# Side-chain swaps in a nanobody against a bacterial HNH protein

The target, a bacterial HNH endonuclease signature motif containing protein (possibly one domain of it): MSKTYISVALRREVCERAKNRCEYCLIPDVATFAPHEIDHIIAEKHGGQTELENLALSCSLCNKHKGSDLASVDPETGKIAPLYHPRQDLWHEHFCLSGAEFVPLTPIGRVTIRLLRLNRPDRVEERQLLLQSGAIE

The starting nanobody: EVQLVESGGGLVQPGGSLRLSCAASGFKLIIYAMSWVRQAPGKGLEWIGRIITLGRTEYNPSLKSLVTISRDNSKNTLYLQMNSLRAEDTATYYCARSITARIWNFDIWGQGTTVTVSS

Computed backbone of the complex, before any changes:
């Protein structure tokens, strides 16, 4: 979505901070052919700034499914809940793994898994292989 | 110590085949994207192809029919099979490690192994 220039130095910092893993689904950049992308966590159209506190590393699938969205409707409660924020939220407060499936622990977890399609069967299968090989933990 | 060591180069006749090896130490190959790159005498670097963590391969379109990349995770070794070799395939062949999906972003290189295709 963004057209704002992200310097080489800033891009490097975001990638290094994320350990080259998608900060939503955990897939390593080297496990995909498409490079991971720098995501404005709060999209620029919503007033998000190009700064480390608003940037995350995202695989192309998570980036595509998230788009510029900030929130979604929680299927359990019917209420709007925000998407997981990699800079402000702690991953383990909202998600855990059961095998290779992400299990939501909160409304944030539920809306994020649903919107970003984190448990699509092909994604779960890939995650299983990565866990078995030790490429993710 | 992280190290990549290529082997298997040498003299081969036109139309011949050769398998190059790249032994990795100090890290597990499977958790990185690994590439083969070559440099013909007096020329720039040419990317041959790569194998990513999930085991899928991608090749330079101009070389796709001539090469196959594989790895043996138990031996922590990367391979390049080359077939139907021509004089223009004479080059030093390198293996290289990437920490990203970008093709030309290598943090570790081997020393290279030289292949000469000559009749």
């Amino acid at each position: 979505m963004s057209k704002t220039y992200i310097s080489v130095a800033l891009r490097r910092e975001v990638c290094e901070r994320a350990k080259n893993r998608c900060e939503y689904c955990l897939i390593p950049d080297v496990a995909t052919f498409a490079p991971h992308e720098i995501d404005h966590i709060i999209a620029e159209k919503h007033g998000g700034q190009t700064e480390l506190e608003n940037l995350a590393l995202s695989c192309s699938l998570c980036n595509k499914h998230k788009g510029s969205d900030l929130a979604s409707v929680d299927p359990e409660t019917g209420k709007i809940a925000p998407l997981y924020h990699p800079r402000q939220d702690l991953w383990h407060e909202h998600f855990c793994l059961s095998g290779a499936e992400f299990v939501p622990l909160t409304p944030i977890g539920r809306v994020t898994i649903r919107l970003l399609r984190l448990n699509r069967p092909d994604r779960v299968e890939e995650r299983q292989l990565l866990l078995q090989s030790g490429a993710i933990e | 110590e992280v190290q990549l060591v290529e082997s298997g180069g040498g003299l081969v006749q036109p139309g011949g085949s050769l398998r190059l090896s790249c032994a990795a130490s100090g890290f597990k190959l499977i958790i990185y994207a690994m590439s083969w790159v070559r440099q013909a005498p007096g020329k720039g670097l040419e990317w041959i192809g790569r194998i990513i963590t999930l085991g899928r391969t991608e090749y330079n379109p101009s070389l796709k029919s001539l090469v196959t990349i594989s790895r043996d995770n138990s031996k922590n070794t990367l391979y390049l099979q080359m077939n139907s070799l021509r004089a223009e395939d004479t080059a030093t062949y390198y293996c290289a490690r990437s920490i990203t999906a970008r093709i030309w972003n290598f943090d570790i290189w081997g020393q290279g192994t030289t292949v000469t295709v000559s009749s």

The site joins two stretches of the target, D29 to P35 and E126 to E137, with N20 alongside. Its helices and loops offer hydrophobic side chains, including V30, F33 and L130, among several acidic ones.

All structures and outcomes here are computed predictions, not measurements. Numbering is sequential along each chain and follows no antibody scheme. Every swap is in the binder, and each mutant is compared with the parent sequence, the best design so far.

## R56→L

Problem: In CDR2, R56 rests against target F33. How does leucine fare?

Solution: It brings a predicted gain and is carried forward. L56 still meets F33, and an uncharged, hydrophobic side chain probably suits that aromatic ring better.

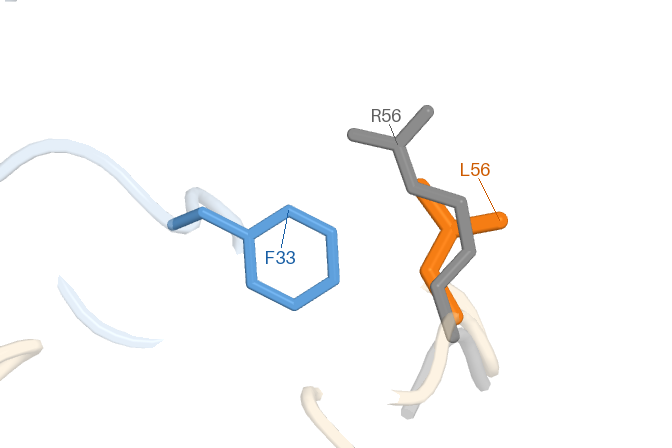
R56→L beside target F33, with the old side chain gray, the new one orange and the target blue. Throughout, dashed lines are the polar contacts of just the one model drawn; only those that persist from model to model count as bonds in the text.

## I52→T and A101→V

Problem: CDR2's I52 covers target A31, T32 and F33. CDR3's A101 touches target D29 and P35, its backbone hydrogen-bonding to D29. What do threonine and valine do?

Solution: They cause a large predicted loss. T52 adds a hydrogen bond to target A31, but V101 loses D29 and binder R50 loses its bond to the target F33 backbone. Those losses may outweigh the addition.

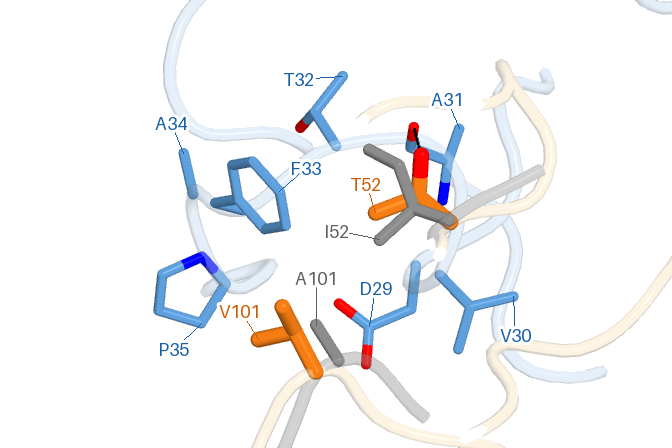
I52→T and A101→V along target D29 to P35.

## I31→K and E58→D

Problem: I31 in CDR1 contacts target A135, and E58 in CDR2 contacts target F33. Do lysine and aspartate change anything?

Solution: The pair is predicted to be neutral, so the parent sequence stays. K31 forms a salt bridge with target E137, while D58 retains F33. The effects may be small or may cancel.

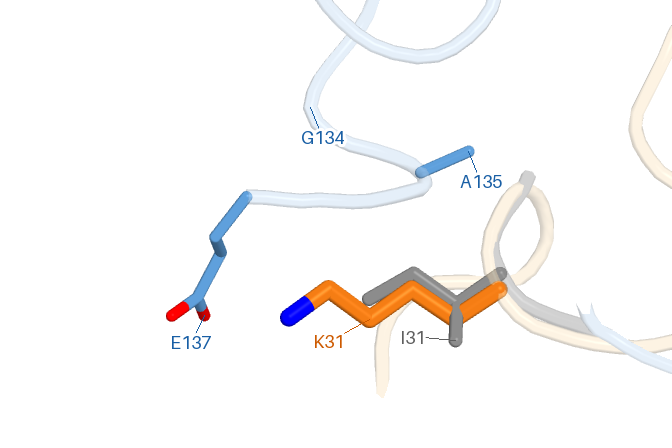
I31→K near target G134, A135 and E137.

## I30→L and T100→V

Problem: CDR1's I30 lies against target S133, while CDR3's T100 grazes target N20, D29 and V30. What follows from swaps of similar size?

Solution: The mutant is far inferior by the score. No reliable pose emerges, so contacts cannot explain why.

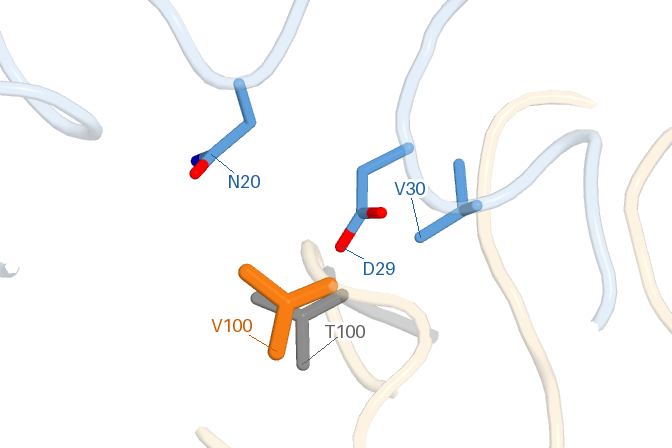
T100→V near target N20, D29 and V30.

## I31→H and I52→V

Problem: I31 touches target A135, and I52 spans target A31 to F33. How do histidine and valine compare?

Solution: They score about level with the parent sequence and are not kept. H31 adds a hydrogen bond to the target G134 backbone. V52 retains isoleucine's partners, suggesting that a slightly smaller hydrophobic residue fits.

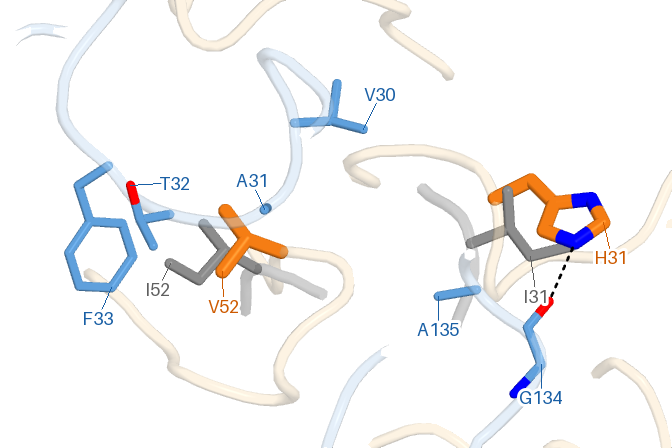
I31→H and I52→V with target V30 to F33, G134 and A135.

## Y32→M and A101→H

Problem: CDR1's Y32 brushes target V30, and A101 sits against target D29 and P35. What happens with methionine and histidine?

Solution: The pair is computed to be strongly unfavorable, with no dependable pose. Histidine may crowd alanine's space, though losing the tyrosine could also matter.

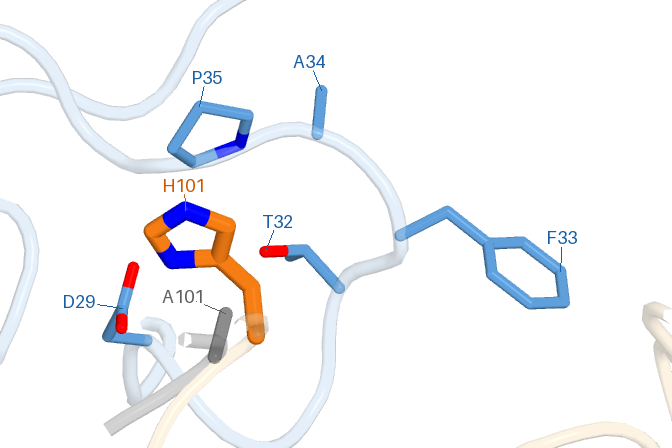
A101→H beside target D29, F33 and P35.

## I31→K and T53→V

Problem: I31 contacts target A135. CDR2's T53 touches target A31 and L130 and hydrogen-bonds to the target V30 backbone through both backbone and hydroxyl. How do lysine and valine perform?

Solution: This mutant underperforms in silico. K31 touches A135 without a salt bridge. V53 keeps the backbone bond but loses the hydroxyl bond and L130, perhaps leaving a methyl group where a polar one fitted.

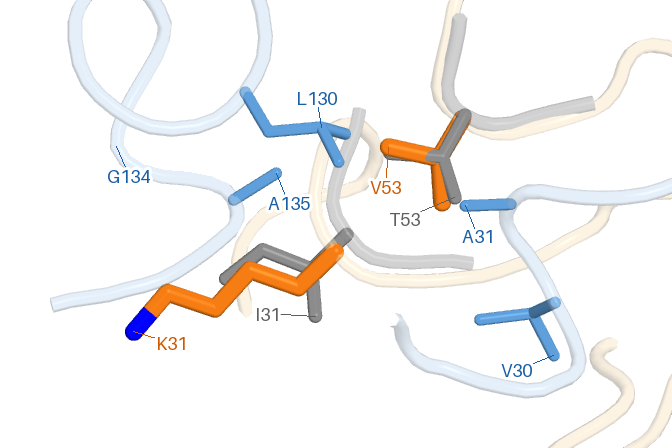
I31→K and T53→V with target V30, A31, L130 and A135.

## L56→D and A101→V

Problem: L56 leans on target F33, and A101 on target D29 and P35. What is expected of aspartate and valine?

Solution: A large predicted loss follows, and the binder's placement is uncertain. Charge beside the ring and bulk at position 101 are both plausible causes.

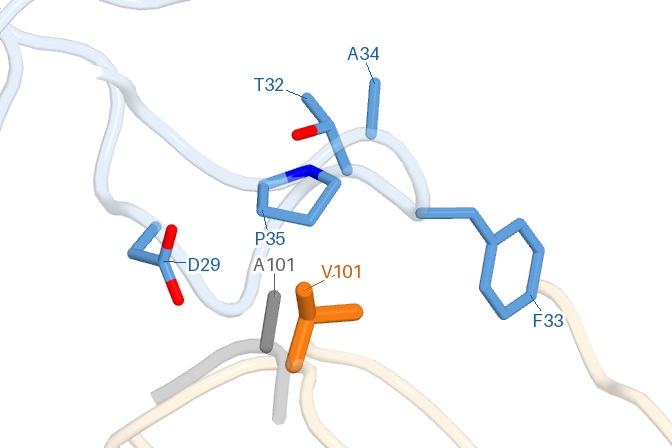
A101→V near target D29, F33 and P35.

## I31→K and T53→A

Problem: I31 meets target A135, while T53 bonds to target V30 and touches A31 and L130. What if lysine comes with alanine?

Solution: The pair is predicted to be beneficial, and both swaps are kept. K31 forms a salt bridge with target E137. A53 retains the backbone bond and nestles against target V30 and A31. Only position 53 differs from the K31/V53 mutant, so alanine is favored over valine, probably for its small size.

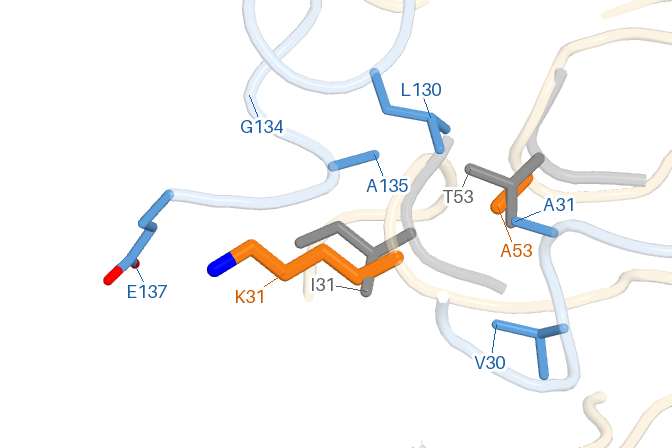
I31→K and T53→A with target V30, A31, A135 and E137.

## I52→Y and A101→L

Problem: I52 now contacts target T32 and F33, and A101 still meets target D29 and P35. What does enlarging both do?

Solution: It is predicted to be highly deleterious. The complex cannot be modeled with confidence, and either side chain may be too big.

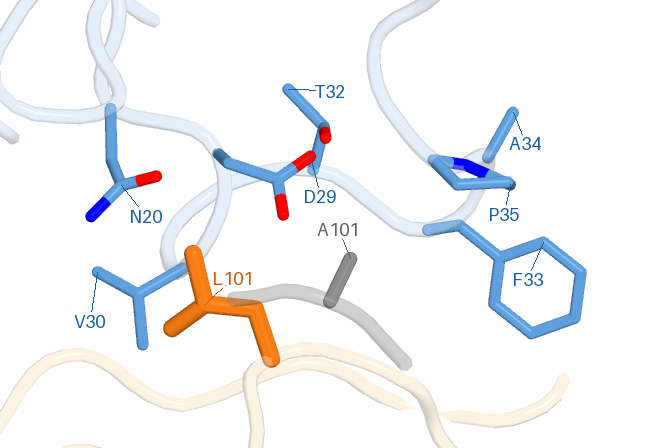
A101→L among target N20, D29, F33 and P35.

## S98→F

Problem: S98 in CDR3 only skims target V30. How does phenylalanine fare?

Solution: This swap alone gives a large predicted loss and no trustworthy pose. The ring may disturb the shape of CDR3.

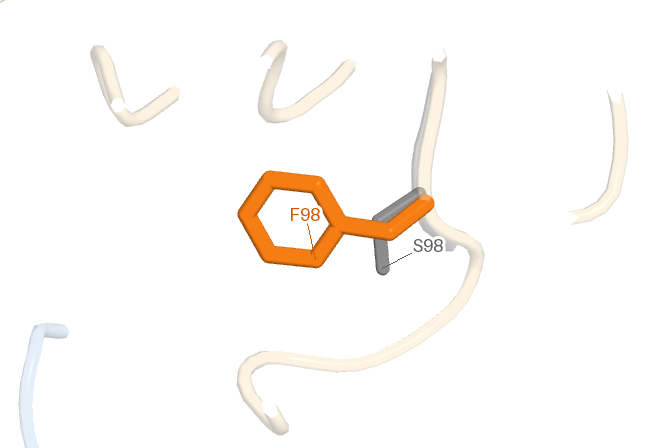
S98→F, with no target residue near enough to draw.

## A53→Y and S98→I

Problem: A53 lies against target V30 and A31, and S98 just reaches V30. What do tyrosine and isoleucine bring?

Solution: The mutant underperforms badly in silico, with its pose unresolved. Crowding at either position could be responsible.

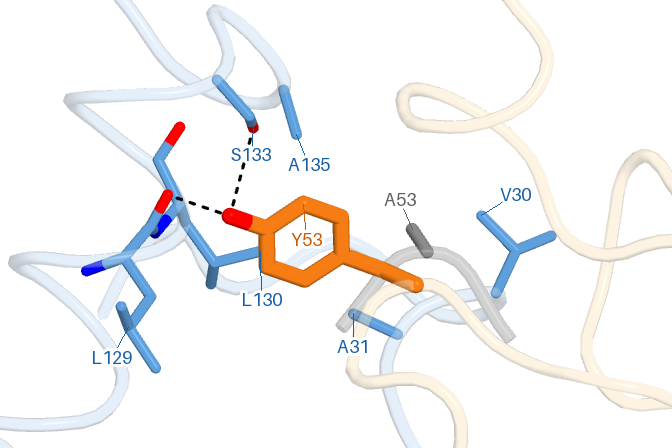
A53→Y among target V30, A31, L130 and S133.

## L56→S and I99→L

Problem: L56 contacts target F33, and CDR3's I99 lightly touches target N20 and V30. How do serine and leucine compare?

Solution: They are far inferior by the score. Both keep the same partners, so the contacts offer little explanation, although serine probably covers F33 less well.

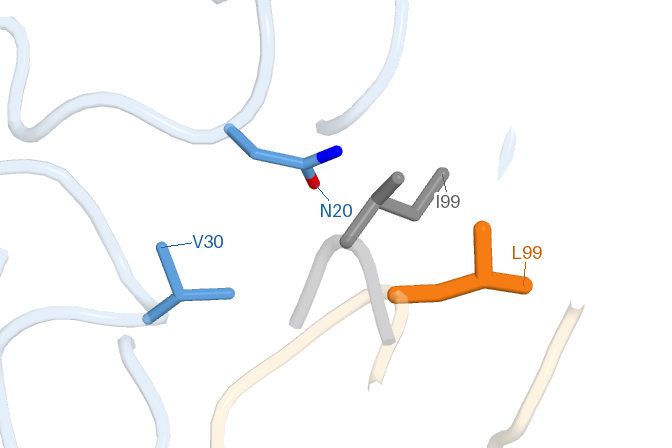
I99→L near target N20 and V30.

## E58→D and S98→D

Problem: E58 rests on target F33, and S98 grazes target V30. What does aspartate do at both?

Solution: The result is computed to be very unfavorable, without a reliable pose. D58 appeared earlier in a neutral pair, which casts suspicion on D98 without isolating it.

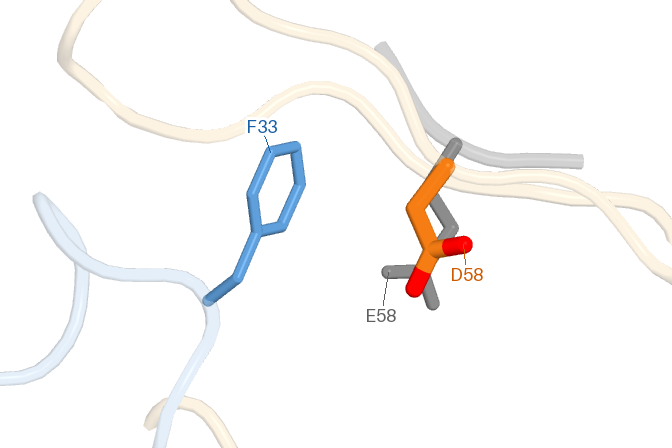
E58→D beside target F33.

## I30→V and N105→D

Problem: I30 now touches target G134, while CDR3's N105 has no consistent target contact. What do valine and aspartate change?

Solution: The mutant outperforms the parent sequence in silico and replaces it. Binder V30 lies against target S133 and A135, while D105 still lacks a steady partner. Either better CDR1 packing or an indirect effect of the charge could contribute.

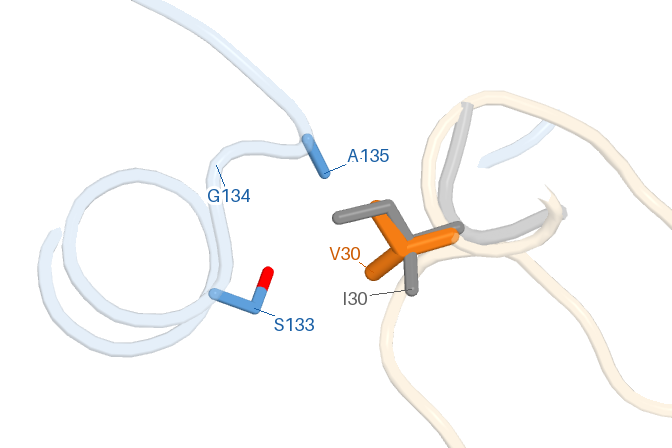
I30→V beside target S133, G134 and A135.

## Y32→W and A33→V

Problem: In CDR1, Y32 brushes target V30 and A33 presses against it. What comes of larger side chains?

Solution: The predicted loss is large. Both keep those contacts, but binder V30 loses target S133, hinting that the bulk displaces CDR1.

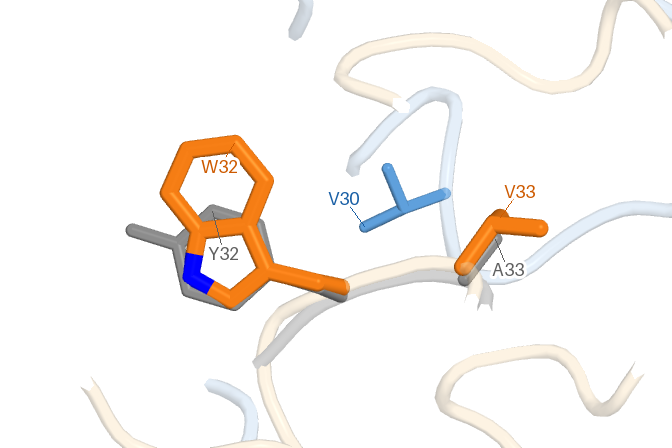
Y32→W and A33→V around target V30.

## K31→L and R102→S

Problem: K31 touches target A135 and pairs with E137, while CDR3's R102 meets target P35. How do leucine and serine perform?

Solution: They are predicted to be strongly deleterious. L31 keeps A135 without the salt bridge, S102 scarcely reaches P35, and binder V30 loses target A135. Any of these losses may contribute.

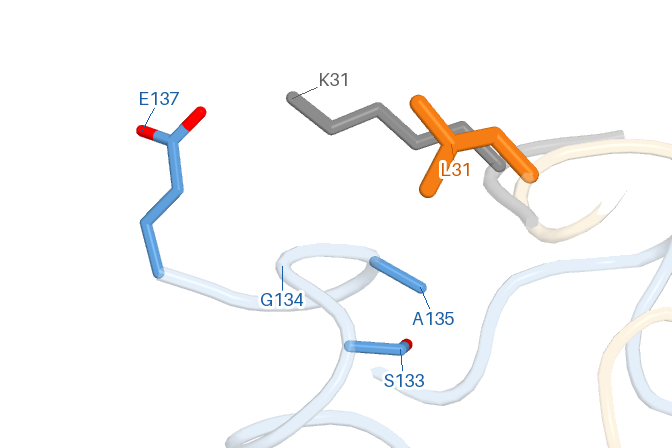
K31→L near target S133, A135 and E137.

## K31→W

Problem: K31 engages target A135 and E137. What does tryptophan alone do?

Solution: It is computed to be unfavorable. W31 lies on target G134 and A135 and hydrogen-bonds to the S133 and G134 backbones. In this parent sequence, that apparently fails to offset losing the salt bridge and binder V30's contact with target A135.

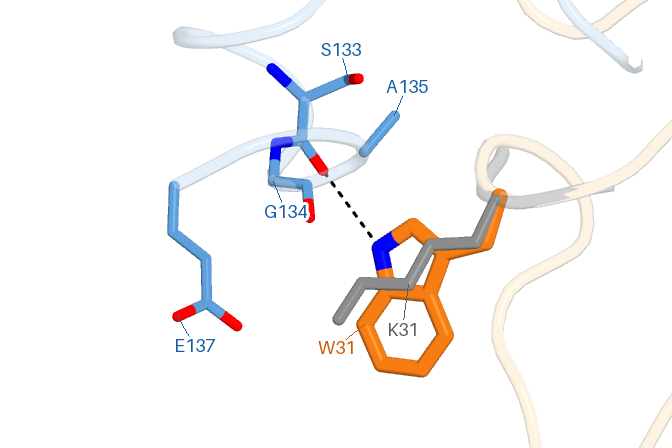
K31→W with target S133, G134, A135 and E137.

## What the predictions favor

The best design carries I30→V, I31→K, T53→A, R56→L and N105→D. It is far superior to the start by the score, and its interface is modeled with confidence.

Its sequence: EVQLVESGGGLVQPGGSLRLSCAASGFKLVKYAMSWVRQAPGKGLEWIGRIIALGLTEYNPSLKSLVTISRDNSKNTLYLQMNSLRAEDTATYYCARSITARIWDFDIWGQGTTVTVSS

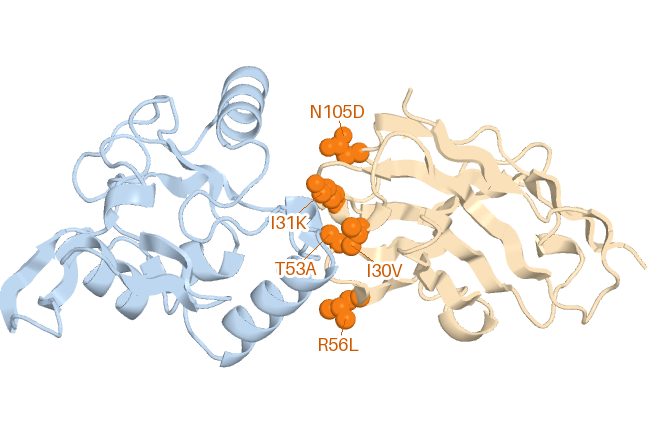
The final complex, with the target pale blue, the binder pale orange and changed side chains as orange spheres.

The predictions favor hydrophobic cover for target F33, from binder L56 and a modest side chain such as I52. Binder E58 also touches that residue, R50 bonds to its backbone, and L54 rests on the target's E126 to L130 helix, though R50 and L54 were never varied.

Near target D29 to P35, they favor small binder residues: A33, A53 and A101, the last two hydrogen-bonding through their backbones, with R102 alongside on target P35. Toward target S133 to E137, they favor binder V30 for packing and K31 for a salt bridge.

Avoid bulk at binder positions 33, 53, 98 and 101, and small polar residues at 56. Of these warnings, only the one for position 98 rests on a single swap, while the others are inferred from pairs.